The binder covers a mixed surface on a DUF7683 domain-containing protein from Dyadobacter: strands bearing aromatic and aliphatic side chains, bordered by loops rich in acidic residues. It is an 87-residue minibinder that meets this surface mainly through its second and third helices and adjoining loops.

Target sequence: MKIKRVIFVYDKTNEDLIDEILIDISIESLKSIFTPYEDDPNLIMSYDITEEQTSQLQLFKSIDFDFLNNIYQMECYQE

Starting binder: MEELIEAAFKLVDSMKKMKSDYEVREGIKYVFFLVYNFIESSLPEERAEELIDELEEDFFKIKKLSKKKIVEELEKIMEKYKEKVKQ

A model of the two together, with the target as the first chain:
């Protein structure tokens, strides 16, 4: 079983899922960027990415965020 | 609490009509929290922890599925845990 951390990219206008960005990031690093929901200590649910998080996330992958046109979420899934 | 699992079923029914990929995937998160809290309120701590570990594994598998498949899997998940808390 392999867990993947990805950023889901949605078109802001129609809310279609249009891209996935694989990111190699530890749970410890994610906890420094996102506050886990009370019932989600392992950060397996979705977390909205706002401009506030981008500088820390870019330490792990160079990403050209476009918040005018897109919605971004940190996600976790198994392949 | 039957009210939590009934709310999860109602949410999944409403997800069938959603056209937005974003809204459907947000729905997954809220179904998870409803089933999570249903399990915690229904069972002693040790048994609840076992089922919650299993619930998390079930939810890892559905996030990239199509909307139709997500709804189908969520219905199976809700029925599974509705029955498991009775045992």
């Amino acid at each position: 079983m392999k867990i993947k951390r990805v950023i889901f990219v949605y078109d802001k206008t129609n809310e279609d899922l249009i891209d996935e960005i694989l990111i190699d990031i530890s749970i410890e690093s994610l906890k420094s960027i996102f506050t886990p929901y009370e019932d989600d200590p392992n950060l397996i649910m979705s977390y909205d990415i706002t401009e506030e998080q981008t500088s820390q996330l870019q330490l792990f992958k160079s990403i050209d965020f476009d918040f005018l046109n897109n919605i971004y979420q940190m996600e976790c899934y198994q392949e | 609490m039957e009210e939590l699992i009934e709310a999860a079923f109602k949410l999944v029914d409403s997800m069938k009509k959603m056209k937005s990929d974003y809204e459907v995937r947000e729905g997954i998160k809220y179904v998870f929290f409803l089933v999570y809290n249903f399990i915690e309120s229904s069972l002693p701590e040790e048994r609840a922890e076992e089922l919650i570990d299993e619930l998390e594994e079930d939810f890892f598998k559905i996030k990239k599925l199509s909307k139709k498949k997500i709804v189908e899997e969520l219905e199976k998940i809700m029925e599974k845990y509705k029955e498991k808390v009775k045992q």

All structures and binding effects here are computed estimates, which only experiments could confirm. Each variant carries one swap and is compared with the reference, the best design so far.

## Ser20 to Tyr

Binder Ser20, in the loop before helix 2, hydrogen-bonds to the target's Glu15. With Tyr there, predicted affinity falls. The ring lies against target Asn14 and Glu15, but that contact apparently cannot replace the lost hydrogen bond.

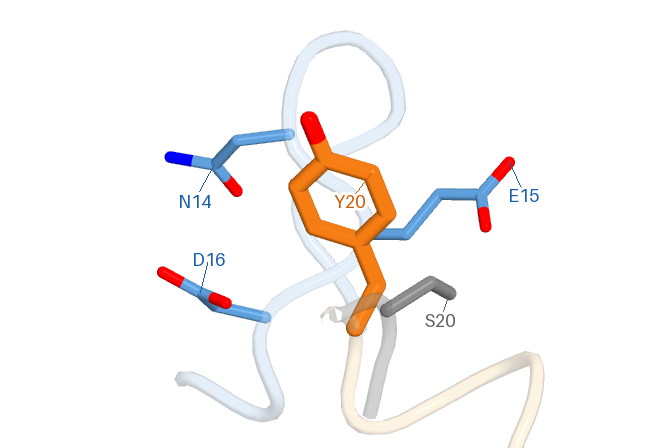
Ser20 to Tyr near Asn14, Glu15 and Asp16, with the old side chain gray, the new one orange and target residues blue. These views use one predicted model apiece and draw its polar contacts as dashes; the text counts only contacts that most of the models share.

## Phe32 to Leu

On helix 2, binder Phe32 rests against the target's Ile44 and Met45. Swapping it for Leu decreases predicted affinity. Leu reaches only Met45, and the binder's neighboring Phe33 and Asn37 also lose contacts, suggesting that the ring helps seat this stretch of helix.

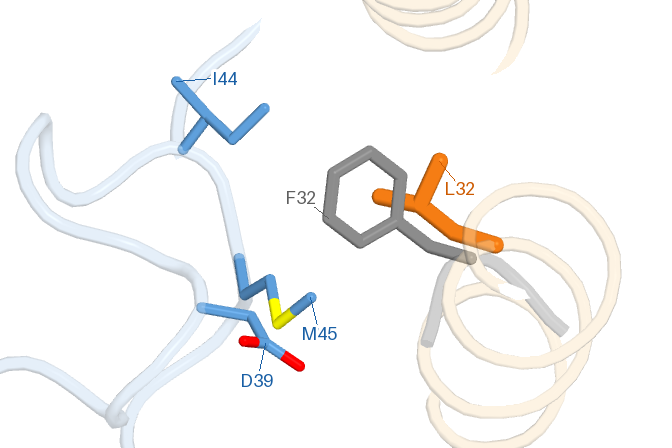
Phe32 to Leu, with target Asp39, Ile44 and Met45.

## Lys63 to Ser

From the loop after helix 3, binder Lys63 forms a salt bridge with target Glu75 and hydrogen-bonds to the backbone of Ile44 and Cys76. Predicted affinity falls with Ser. Only the Cys76 bond survives, presumably because Ser is short and uncharged.

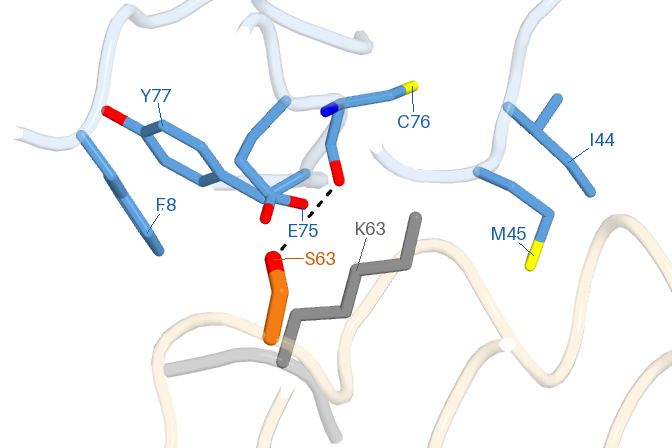
Lys63 to Ser, with target Ile44, Glu75 and Cys76.

## Glu26 to Asn

Binder Glu26, on helix 2, hydrogen-bonds to target Ser46 and Gln73 but sits near the like-charged Asp48. The swap to Asn raises predicted affinity, and this variant becomes the reference. Asn keeps the Gln73 bond, and relief from repulsion probably outweighs the bonds lost here and at binder Lys29.

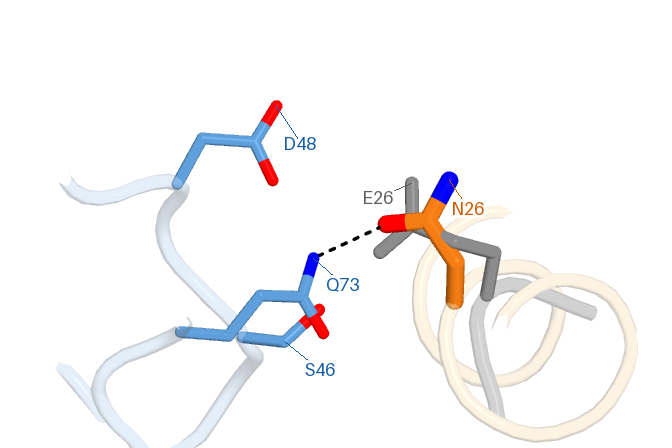
Glu26 to Asn, with target Ser46, Asp48 and Gln73.

## Asn26 to His

The binder's new Asn26, bonded to target Gln73, now changes to His. Predicted affinity falls sharply. His bonds to Asp48 instead, while binder Tyr22, Arg25 and Lys29 each lose contact with a target partner. Removing the negative charge is evidently not enough, and the bulkier ring may unsettle the helix.

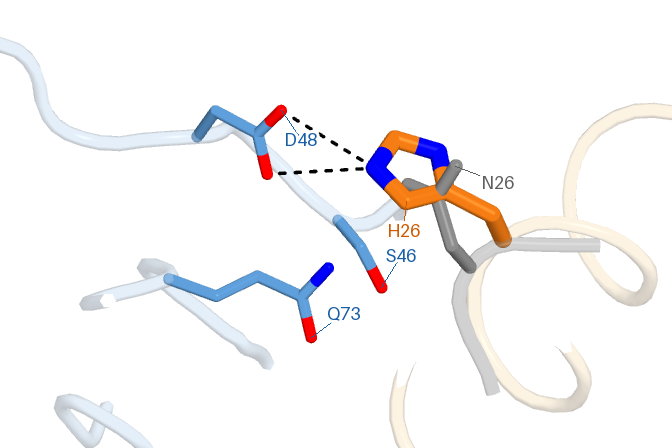
Asn26 to His, with target Ser46, Asp48 and Gln73.

## Phe32 to Glu

In the current reference, binder Phe32 leans on target Met45. Putting Glu here brings a large decrease in predicted affinity. Glu finds no lasting partner, and contacts loosen elsewhere on helix 2. A carboxylate is likely a poor match for a hydrophobic spot in an acidic loop.

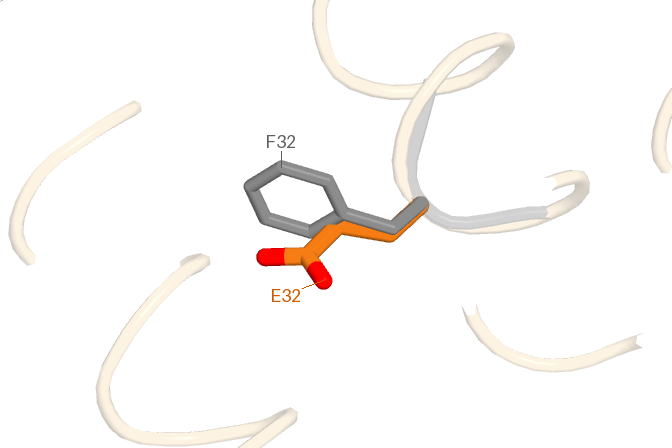
Phe32 to Glu, with the old binder laid onto the new pose and no target residue near enough to draw.

## Tyr36 to Ser

Further along helix 2, binder Tyr36 lies against target Asp39. Predicted affinity is essentially unchanged with Ser, and the reference stays. Ser makes no persistent contact, so the ring seems to contribute little, although small gains elsewhere could mask its loss.

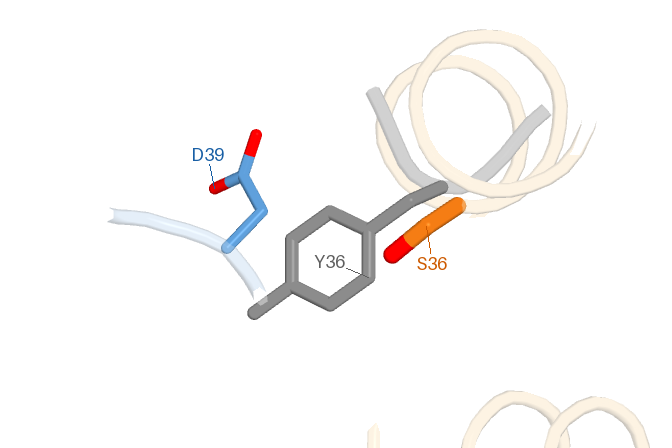
Tyr36 to Ser, with target Asp39.

## Lys63 to Ile

Besides its salt bridge and backbone bonds, binder Lys63 touches target Met45 and Tyr77 in this reference. When it becomes Ile, predicted affinity decreases steeply. Ile contacts target Phe8, Glu75 and Tyr77 but makes none of the polar bonds, which nonpolar contact apparently cannot replace.

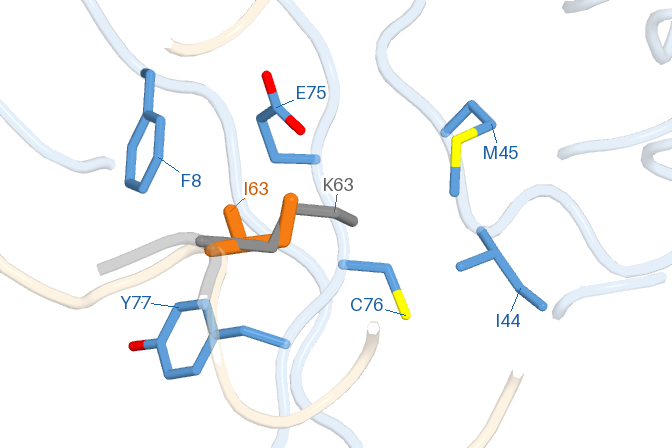
Lys63 to Ile, with target Phe8, Ile44, Glu75, Cys76 and Tyr77.

## Arg25 to Tyr

Binder Arg25 extends from helix 2 across target Tyr10 and Leu17. Tyr in its place lowers predicted affinity. The ring keeps Tyr10 and trades Leu17 for Phe8, while binder Lys29 loses its bond to target Ser46. A flexible, positive side chain may suit this acidic surface better.

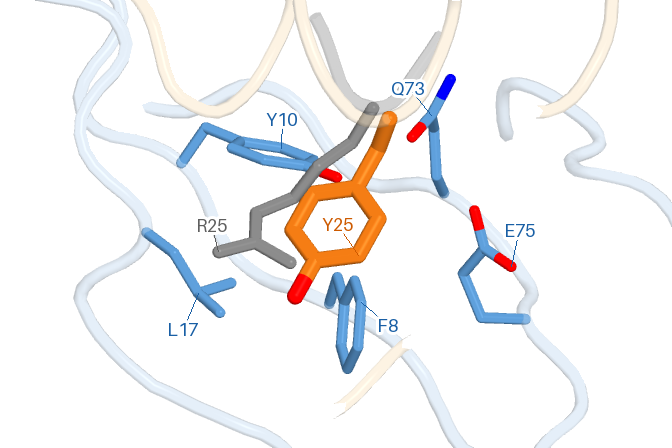
Arg25 to Tyr, with target Phe8, Tyr10 and Leu17.

## Lys61 to Gln

On helix 3, binder Lys61 only grazes target Gln78. The swap to Gln leaves predicted affinity about level and is not kept. The new side chain makes the same glancing contact, as one might expect at the interface's rim.

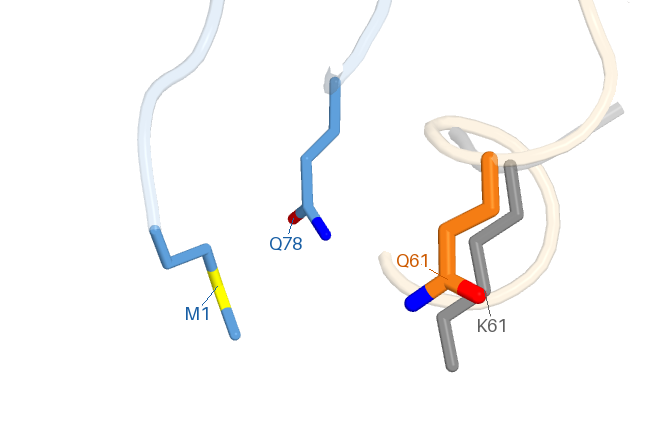
Lys61 to Gln, with target Met1 and Gln78.

## Phe33 to Gly

Binder Phe33, on helix 2, nestles against target Tyr37, Asp39 and Met45. With Gly, predicted affinity decreases. Only a faint contact with Asp39 remains, and binder Asn37 loses its hydrogen bond to that residue. The cost probably reflects the missing ring, and perhaps Gly's tendency to destabilize helices.

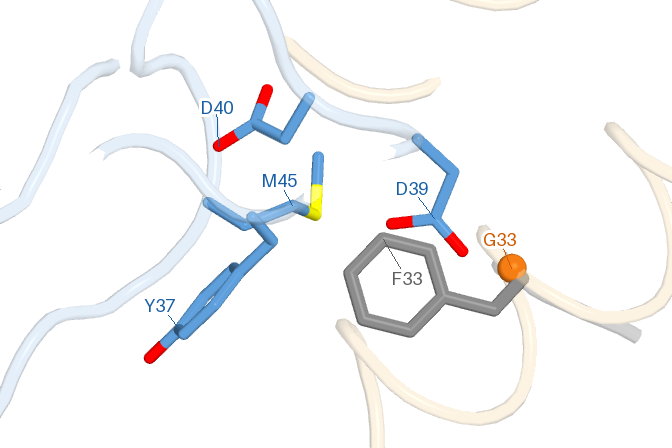
Phe33 to Gly, with target Tyr37, Asp39 and Met45.

## Phe60 to Glu

Binder Phe60, on helix 3, sits among target Ile3, Ile44 and Cys76, and its backbone bonds to that of Gln78. Predicted affinity falls when Glu replaces it. The backbone bond and isoleucine contacts persist, but Cys76 is lost, and placing a charge among nonpolar groups is probably costly.

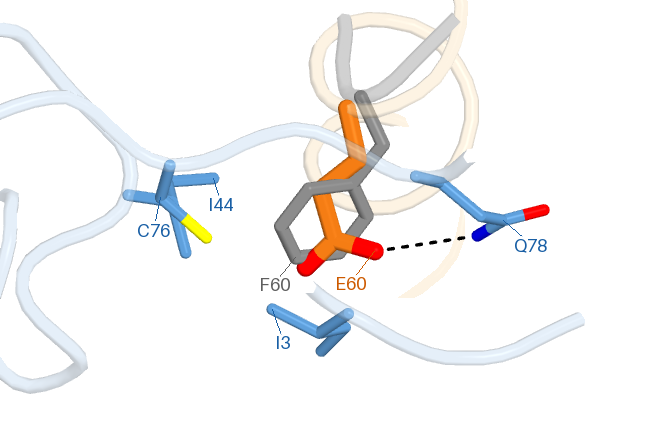
Phe60 to Glu, with target Ile3, Ile44, Cys76 and Gln78.

## Lys63 to Arg

Here Arg replaces binder Lys63, which links target Glu75 with the backbone of Ile44 and Cys76. A large fall in predicted affinity follows. Arg retains the salt bridge and the Ile44 bond but loses Cys76 and Tyr77, and helix 2 sheds some contacts. Charge alone seems insufficient: taken with Ser and Ile, this suggests a site shaped for lysine's reach and compact tip.

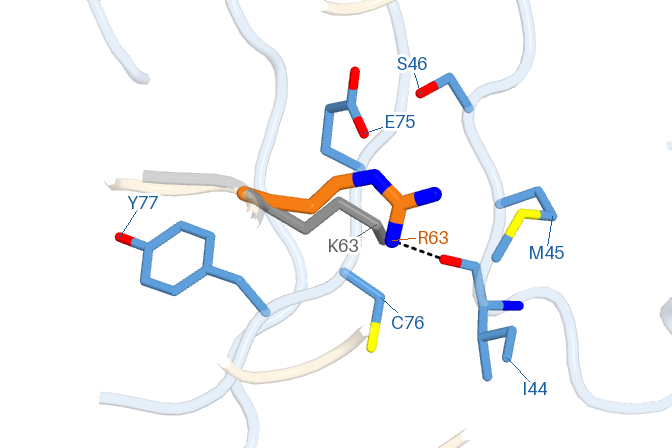
Lys63 to Arg, with target Ile44, Glu75, Cys76 and Tyr77.

## Tyr22 to Phe

Early in helix 2, binder Tyr22 fits against target Tyr10, Glu15, Ile71 and Gln73, with its hydroxyl bonded to Asp48. Predicted affinity rises with Phe, making this variant the reference. The ring contacts and a backbone bond to Glu15 remain, and only the Asp48 bond goes. The contacts do not explain the gain, though that bond may not have repaid the cost of taking the hydroxyl out of water.

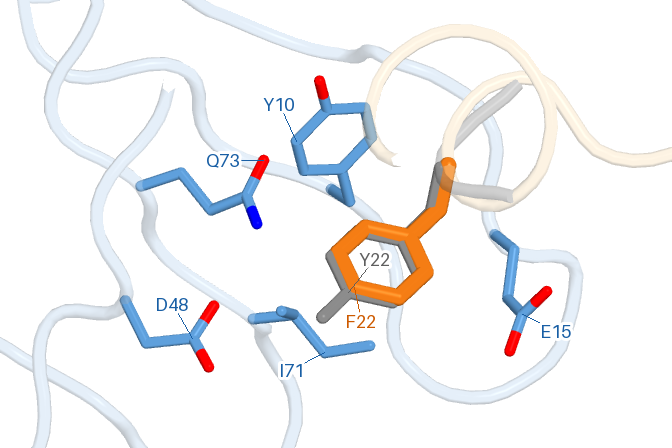
Tyr22 to Phe, with target Tyr10, Glu15, Asp48, Ile71 and Gln73.

## Phe32 to Met

Binder Phe32, touching both target Ile44 and Met45 in the new reference, is swapped for Met. Predicted affinity decreases greatly. Met reaches the same residues, so its own contacts offer no explanation, but binder Arg25, Lys29 and Asn37 lose interactions. Together with Leu and Glu, this suggests that the rigid ring helps position helix 2.

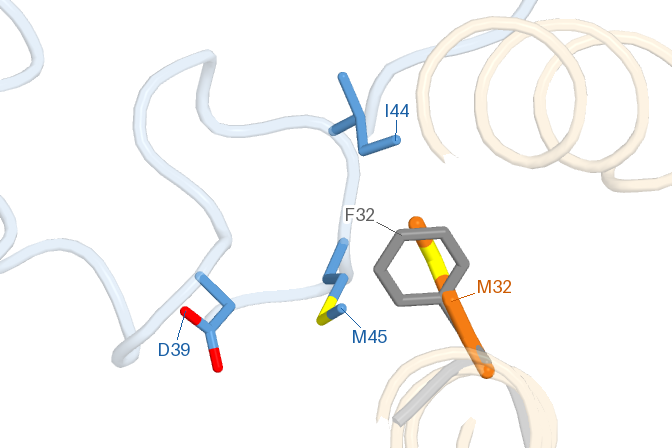
Phe32 to Met, with target Asp39, Ile44 and Met45.

## Phe60 to Leu

Binder Phe60 now contacts target Met1 as well as Ile3, Ile44 and Cys76. With Leu, predicted affinity increases, and the swap is kept. Leu gives up Met1, adds Tyr77 and preserves the rest, including the backbone bond to Gln78. Unlike Glu it is nonpolar, and its smaller shape may fit more snugly than the ring.

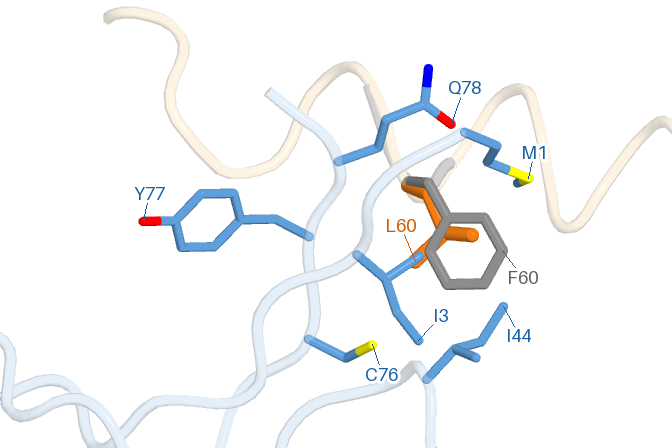
Phe60 to Leu, with target Ile3, Ile44, Cys76, Tyr77 and Gln78.

## The resulting design

The best design overall combines Glu26 to Asn, Tyr22 to Phe and Phe60 to Leu. Its predicted affinity is far higher than the starting binder's, and its interface is modelled with confidence.

Final binder: MEELIEAAFKLVDSMKKMKSDFEVRNGIKYVFFLVYNFIESSLPEERAEELIDELEEDFLKIKKLSKKKIVEELEKIMEKYKEKVKQ

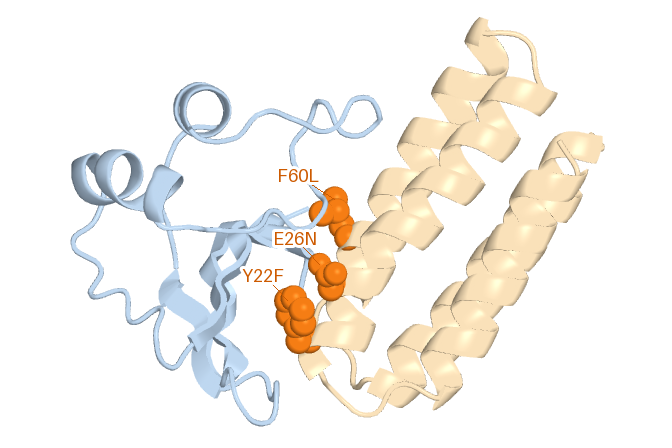
The whole final complex, with the target pale blue, the binder pale orange and the side chains that differ from the start as orange spheres.

## What this target wants

Along binder helix 2, the predictions favor Phe22 against target Tyr10 and Ile71, and a small neutral amide, Asn26, bonded to Gln73. They favor keeping Arg25 over target Tyr10 and Leu17, and the rings of Phe32 and Phe33 on the loop carrying Tyr37 and Met45. Just before that helix, binder Ser20 is preferred to Tyr beside target Glu15.

At the other end of the interface, the predictions favor binder Leu60 among target Ile3, Ile44 and Cys76, and specifically Lys63, joining Glu75 to the nearby target backbone. Binder positions 36 and 61 tolerate the polar replacements tried.

They argue against acidic side chains at binder positions 26, 32 and 60, His at 26, and Gly at 33. Even conservative swaps at 32 and 63 lower predicted affinity, so shape appears to matter there as well as hydrophobicity or charge.